Binder mutations at the surface of a DUF2255 family protein

The target was a bacterial DUF2255 family protein.

Target sequence: MVEKKTFSREVIAKIDSERILGIRAGSDASHRVIGIWAVVVEGRVFVRSWSMEPRSWWRTFLEDPYGEIFVAKRKRGIKVRAVQVKSEKMKEKVSAAYREKYNTRGSIGYVEDMSRSPSRDTTTELCRV

Starting minibinder sequence: SSPEEDAKREFGFVAKDEAVKAAFEANGGKMSPEEFEELIRSIAGFLSSMWGLDEERLKRRMRRIVRANKGDPEDQLDLLLALFEMMSQE

Folding the sequences together gives this model.
Amino acid sequence: MVEKKTFSREVIAKIDSERILGIRAGSDASHRVIGIWAVVVEGRVFVRSWSMEPRSWWRTFLEDPYGEIFVAKRKRGIKVRAVQVKSEKMKEKVSAAYREKYNTRGSIGYVEDMSRSPSRDTTTELCRV
Amino acid sequence: SSPEEDAKREFGFVAKDEAVKAAFEANGGKMSPEEFEELIRSIAGFLSSMWGLDEERLKRRMRRIVRANKGDPEDQLDLLLALFEMMSQE
């Protein structure tokens, strides 16, 4: 049994404090790095897709769960594996974390969209590899 | 994309948000129609070029936000920044 790696406290603090996390979905290094909202729940990193675009990062992870994250002006990525979240209890915690972090008027509508299907069902944990 | 190119894209993403915010703050959130159109064109062109976003769709969304929130520059800025952040994932 391989023990699950965790992100350092420094990395978690950066993810928690910055509005945008850089991600590259899939093992193919030619994929572009995109910016996405991310939240921390119990030291774990979660993301949701607001857009259901056919070529979205979320759909990419369904085909190839490996990727990288890029925090606050760091050049090197951190390798991750995407895990789809099925627990409704965890999805509720993730929704609450989005509401707490992205609490401005401009953010509220997107946060509410992401608390409902289909976006809610794209809840993905990014696990350190 | 090389790791260096990815970092430049990530940095450009952050710098773009800061540049938009600075432009609104410097103008007190008051822009003439001509200044607003120039800002829209500049930002939409940058985001389309950098992230492959649909430039015309982005321009339409930006115009809608600004028109719906005339006289409220804090809301205009906040809504535009949120739009850019959400469009970045596309």

All structures and binding effects described here were computed predictions, and none was measured in an experiment.

Mutant 1. The starting binder was mutated from A to M at position 82, where alanine in helix 4 lay against target G106 and Y110. Predicted engagement faded sharply. No reliable pose emerged, and methionine probably needed more room than this close approach allowed.

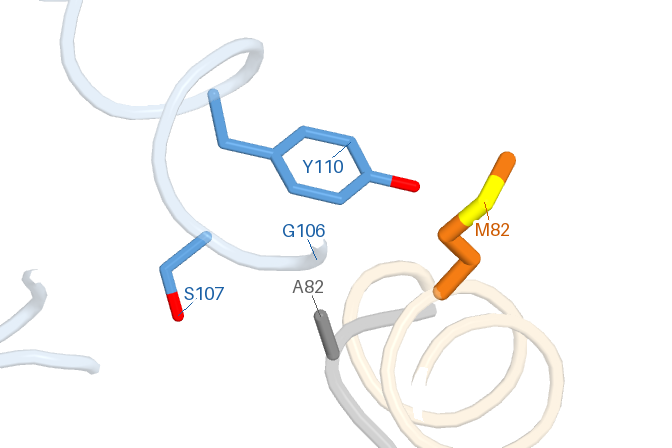
A to M at position 82 near target G106, S107 and Y110, with the old side chain gray, the new one orange and target residues blue. Each close-up shows one of several predicted models, with close polar atoms joined by dashes; the discussion ignores those that don't recur across predictions.

Mutant 2. R to I at position 9 accompanied M to R at position 86. Binder R9, in helix 1, had grazed target V33, while M86, in helix 4, had rested against target W37, W50 and Y110. Binding was expected to be far weaker than the starting design's. The binder could not be placed confidently. A charge among those aromatic rings may have been costly, although neither mutation was tested alone.

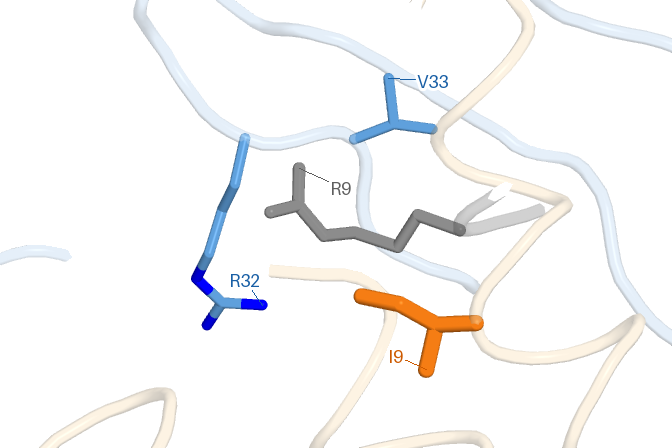
R to I at position 9, overlaid on the earlier pose near target R32 and V33.

Mutant 3. E to H at position 10 was paired with M to E at position 86. Binder E10, in helix 1, had skimmed target K73 and R74, and binder M86 had met the aromatic cluster. The predicted effect was reduced engagement. The pose was uncertain, but a second setback involving a charge at position 86 suggested a preference for nonpolar side chains.

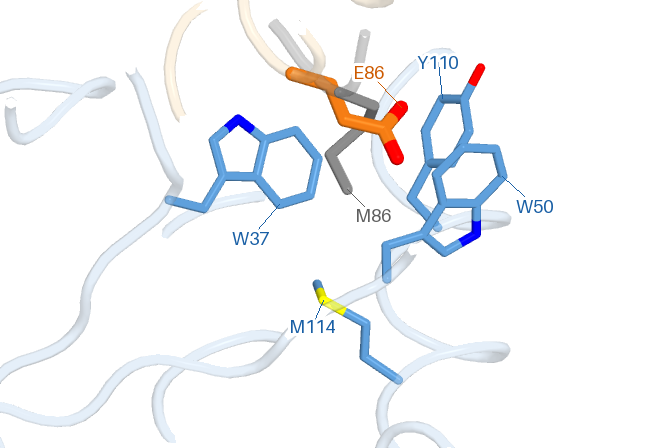
M to E at position 86, overlaid near target W37, W50, Y110 and M114.

Mutant 4. Helix 4 received L to R at position 79 and L to P at position 83. The first leucine had contacted target G106, and the second had brushed target Y110. Modelled recognition was much poorer, with no dependable pose. Proline could have disrupted the helix's backbone hydrogen bonds, or arginine could have spoiled a close nonpolar contact.

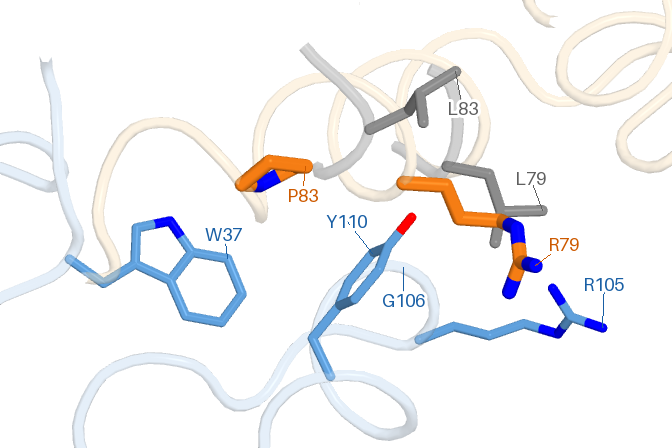
L to R at position 79 and L to P at position 83, overlaid near target G106 and Y110.

Mutant 5. F to I at position 11 came with E to Y at position 85. Binder F11, in helix 1, had no persistent contact. Binder E85, in helix 4, had lain against target R19, I20 and W37, forming a salt bridge to R19 and a hydrogen bond to W37. The pair was predicted to hurt binding badly. The pose was unresolved, though tyrosine's bulk was one plausible cause.

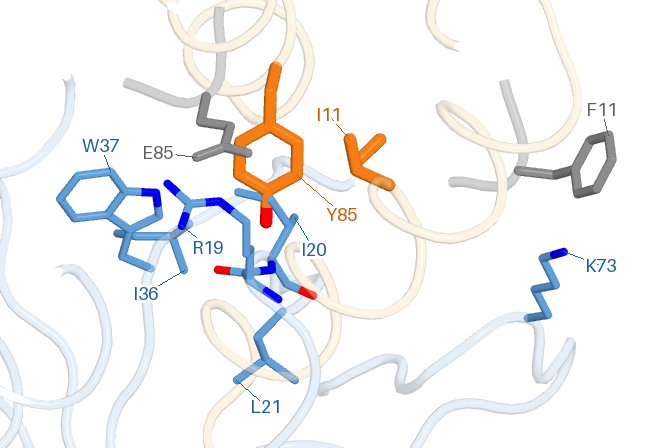
E to Y at position 85 and F to I at position 11, overlaid near target R19, I20 and W37.

Mutant 6. D to L at position 6 was combined with D to Y at position 78. Binder D6, in helix 1, had no regular partner, whereas D78, in helix 4, had hydrogen-bonded to target T104 and the backbone of R105 and G106. The mutant was predicted to bind far less avidly. No trustworthy pose was obtained; tyrosine may have been unable to replace aspartate's compact hydrogen bonding.

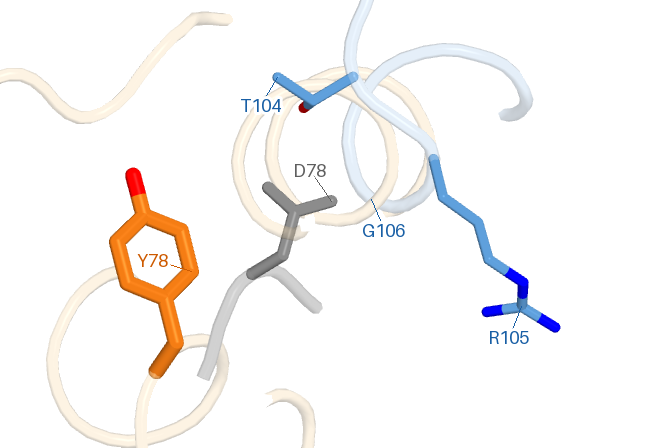
D to Y at position 78, overlaid near target T104, R105 and G106.

Mutant 7. The starting design next received N to D at position 69, in helix 3, and D to L at position 75, in helix 4. Binder N69 had grazed target R105, with which binder D75 had packed and formed a salt bridge. Predicted engagement intensified greatly, making this the best design so far, and both mutations were carried forward. Binder D69 made no lasting contact, while L75 lay against target R105, perhaps suiting its hydrocarbon stem. The pose shifted: binder A82 left target G106, and binder R61 gained a salt bridge to target D113, plus packing and a backbone hydrogen bond with target W50. Neither mutation could be credited alone.

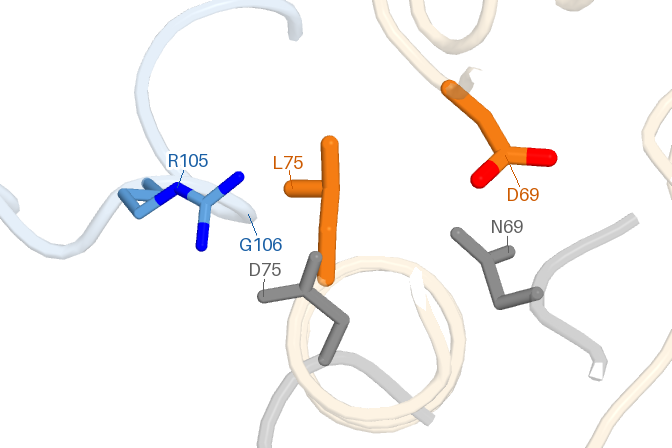
D to L at position 75 and N to D at position 69, with target R105 and G106.

Mutant 8. W to R at position 51 replaced a helix 2 tryptophan that had rested on target W50, S51 and E53. Binding was expected to be far weaker than that of mutant 7. Arginine found no stable partner, although binder M86 gained contact with target M114. The broad indole ring had probably supplied packing that a flexible, charged chain could not.

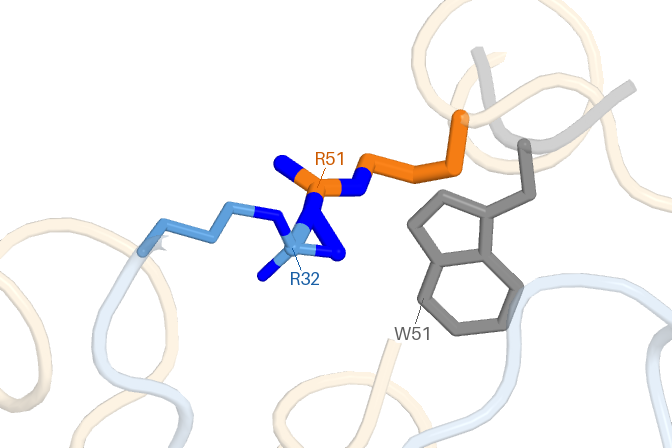
W to R at position 51 near target R32, with the old binder overlaid on the new pose.

Mutant 9. F to M at position 11 removed a ring that, in mutant 7, touched target V33. The computed effect was a large reduction in engagement. No convincing pose remained, but the result suggested that aromatic shape mattered beyond hydrophobicity alone.

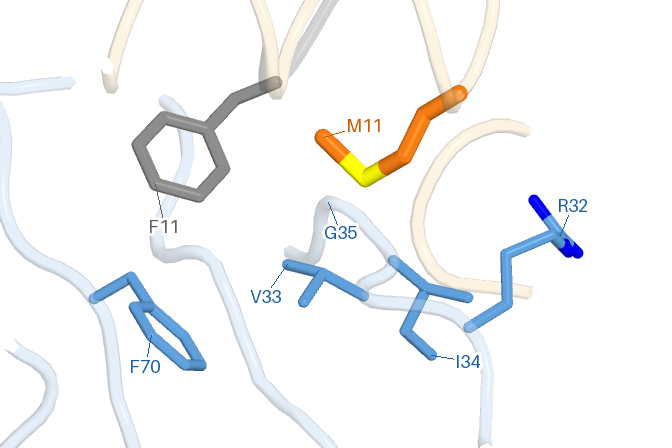
F to M at position 11, overlaid near target V33, I34 and F70.

Mutant 10. A to D at position 82 altered the residue lying against target Y110. Predicted recognition was much poorer, and the binder's placement was uncertain. Aspartate added both size and charge; together with mutant 1, this pointed to a tight space suited to a methyl group.

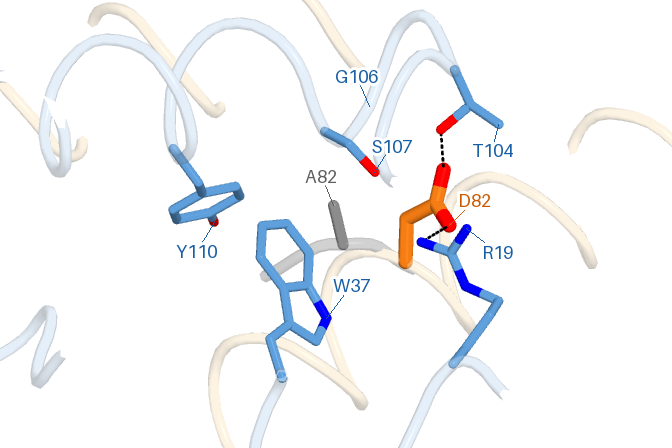
A to D at position 82, with target G106, S107 and Y110.

Mutant 11. R to K at position 61 was joined by D to V at position 72. Binder R61, in helix 3, had engaged target W50 and D113, and the binder's loop residue D72 had formed a salt bridge with target R105. The mutations severely hurt predicted binding and left no reliable pose. Lysine kept the charge but lacked arginine's flat hydrogen-bonding group, and valine could form no salt bridge; either might have mattered.

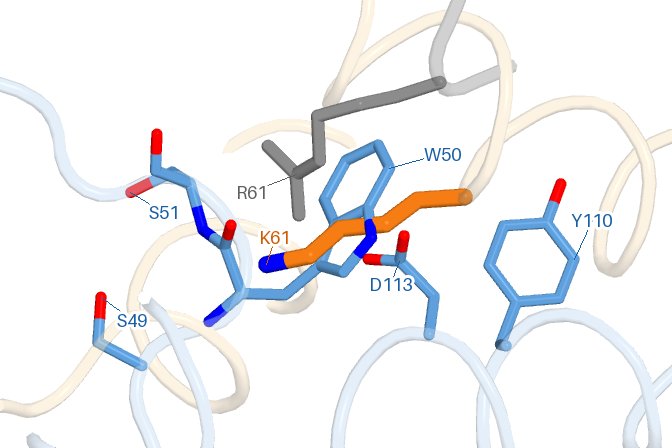
R to K at position 61, overlaid near target W50, Y110 and D113.

Mutant 12. M to W at position 50 accompanied R to I at position 61. Binder M50, in helix 2, had no consistent contact, while R61 had linked target W50 and D113. The mutant was expected to bind less avidly. The new tryptophan also lacked a partner, and isoleucine touched target W50 without arginine's polar bonds. In the shifted pose, binder M62 and I65 lost target W50. These losses perhaps outweighed the separation of like charges on binder R64 and target R116.

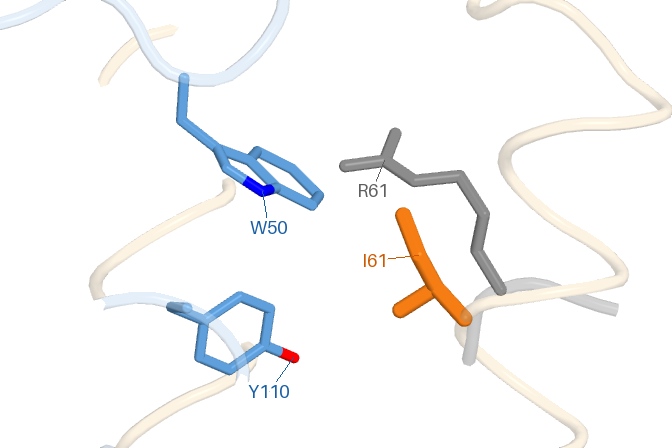
R to I at position 61 near target W50 and Y110, overlaid on the new pose.

Mutant 13. E to Q at position 90 changed the binder's terminal residue. It had hydrogen-bonded to target S51 and, through its backbone, to target R32, while lying against S51 and the likewise negative E53. Predicted engagement intensified, and the mutation joined the best design so far. Glutamine only brushed target I34 and E53, so relief of charge repulsion was a likelier reason than added contact.

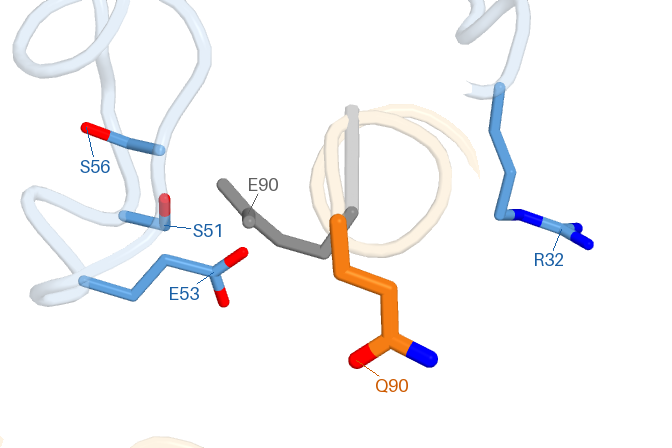
E to Q at position 90, with target R32, S51 and E53.

Mutant 14. R to Y at position 9 was paired with A to M at position 82. The old residues had contacted target F70 and Y110, respectively. Binding was expected to be far weaker than that of mutant 13. The pose was unresolved. Crowding by methionine, as suspected in mutant 1, could have sufficed, leaving tyrosine's effect unknown.

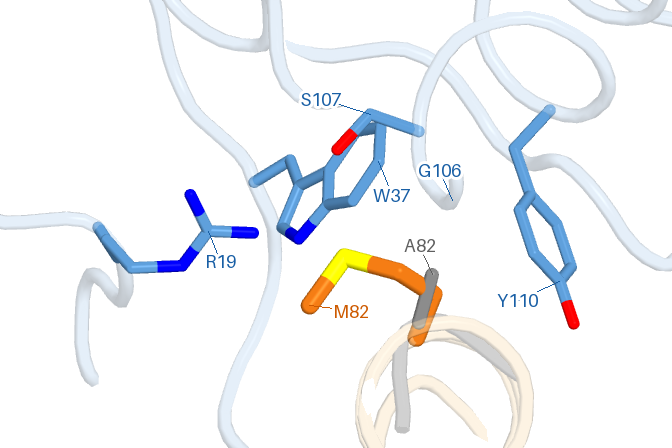
A to M at position 82, with target W37, G106 and Y110.

Mutant 15. Helix 1 received E to L at position 10 and D to L at position 17. Binder E10 had skimmed target A72 and K73, and binder D17 had no regular partner. The predicted effect was greatly improved engagement, and both mutations entered the best design so far. Binder L10 lightly touched target I20, G22, I34 and G35, while binder L17 remained unengaged. As the pose shifted, binder P3 met target R24 and F70, but binder E4 neared the like-charged target E68. Binder L53 left target E53, binder R61 lost its salt bridge to target D113, and binder S88 lost a hydrogen bond to target G35. Shedding charge may have helped helix 1 settle on a nonpolar surface, although these mixed contacts did not explain so large a gain.

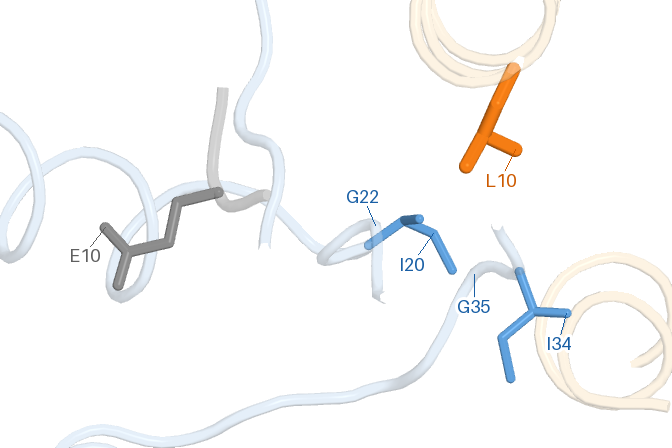
E to L at position 10 near target I20, G22, I34 and G35, overlaid on the new pose.

Mutant 16. E to Q at position 85 neutralized the residue that contacted target R19, I20 and W37. Modelled recognition was intact, about level with mutant 15, and the mutation was not retained. Glutamine lost the salt bridge to target R19 but kept the packing against I20 and W37 and the hydrogen bond to W37. Shape and hydrogen bonding therefore seemed more important than charge.

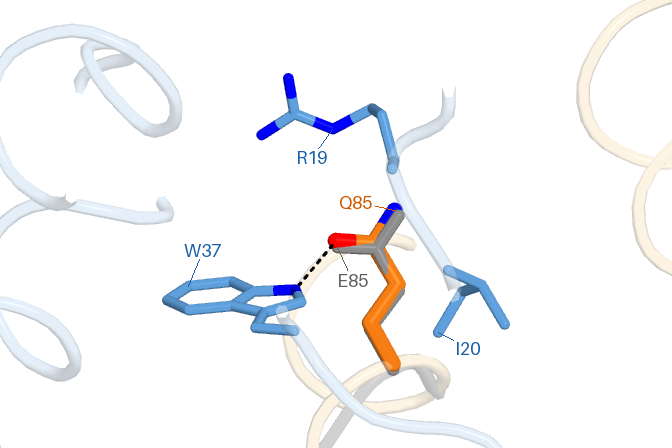
E to Q at position 85, with target R19, I20 and W37.

Mutant 17. F to S at position 11 came with M to V at position 87. Binder F11 had by now nestled against target I20, F70, V71 and A72, and binder M87, in helix 4, against target W50. The pair was predicted to hurt binding. Serine only grazed target A72, and valine made no lasting contact. Both shorter side chains gave up nonpolar packing, and either could have been responsible.

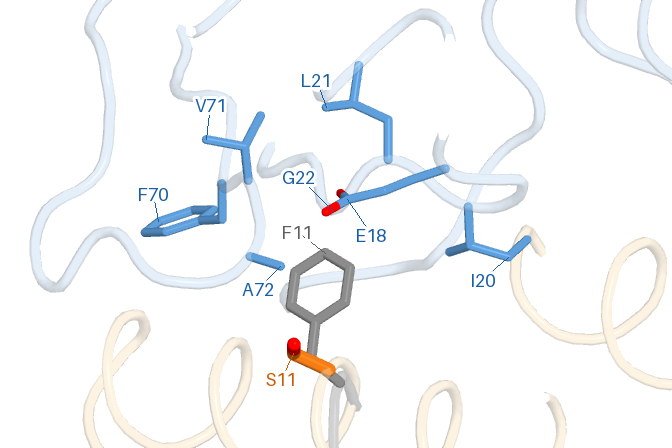
F to S at position 11, with target I20, F70, V71 and A72.

Mutant 18. L to F at position 83 enlarged a side chain that had just reached target Y110. The mutant was expected to bind much as before and was not carried forward. Phenylalanine also touched that tyrosine only lightly, suggesting a peripheral site with room to spare. Binder E74 lost its salt bridge to target R105 without evident net cost.

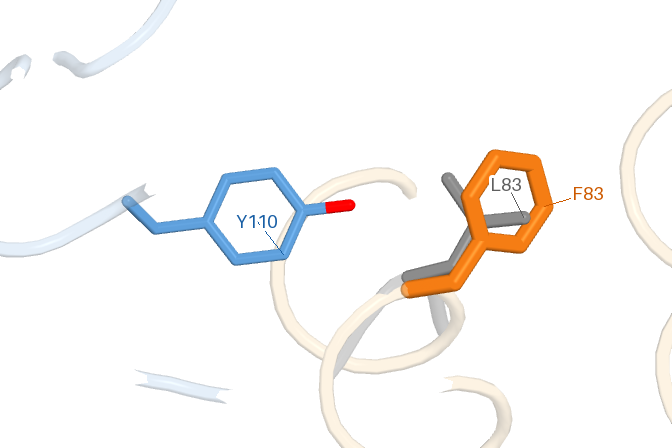
L to F at position 83, with target Y110.

Mutant 19. Helix 4 received M to A at position 86 and Q to M at position 89. Binder M86 had contacted target W37, W50 and Y110. Binder Q89 had lain against target I36 and W50 and hydrogen-bonded to the backbones of G35 and W50. Predicted engagement faded. Alanine reached only target Y110. The new methionine kept the main-chain bond to target G35 and touched I36 and W37, but lost W50. Losing hold of that tryptophan probably outweighed new contacts from binder A82 and S88 to target G106 and G35, respectively.

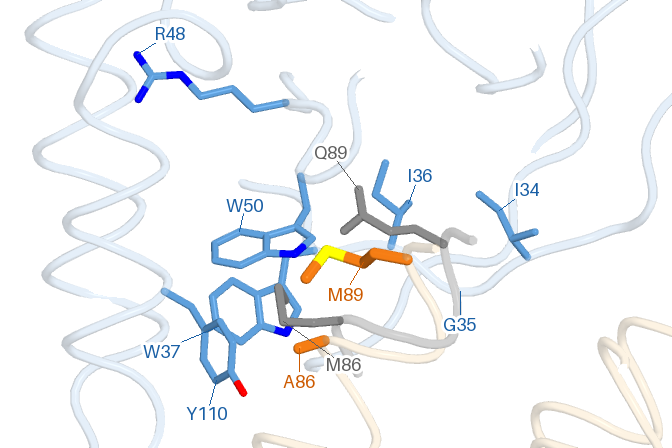
Q to M at position 89 and M to A at position 86, with target G35, I36, W37, W50 and Y110.

Mutant 15 was the best design overall and was predicted to bind far better than the start, from which it differed by L10, L17, D69, L75 and Q90.

Final sequence: SSPEEDAKRLFGFVAKLEAVKAAFEANGGKMSPEEFEELIRSIAGFLSSMWGLDEERLKRRMRRIVRADKGDPELQLDLLLALFEMMSQQ

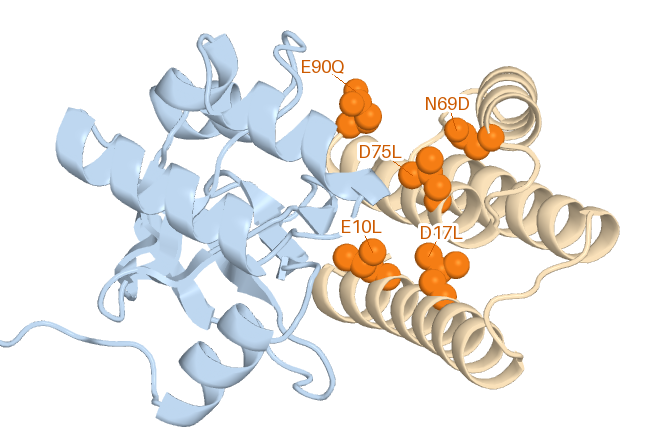
The final complex, with the target pale blue, the binder pale orange and side chains that differed from the start as orange spheres.

The predictions favored an interface carried by binder helix 4 and supported by helices 1 and 2. Single mutations argued for a small alanine at position 82 against target Y110, aromatic rings at positions 11 and 51, and a neutral residue at position 90 near target E53. Position 85 accepted either glutamate or glutamine as a hydrogen-bond partner for target W37.

Paired mutations gave less certain support to methionine at position 86 among the target's aromatic rings, methionine at 87 and glutamine at 89 beside target W50, and aspartate at 78 with leucines at 75 and 79 along target T104 to G106. Arginine at 61 and leucines at 10 and 17 were favored with the same caveat. The changes to avoid, on these predictions, were bulk or charge at binder position 82, loss of the rings at 11 and 51, an acid at 90 and, more tentatively, charge at 86, tyrosine at 78 or 85, and proline within helix 4.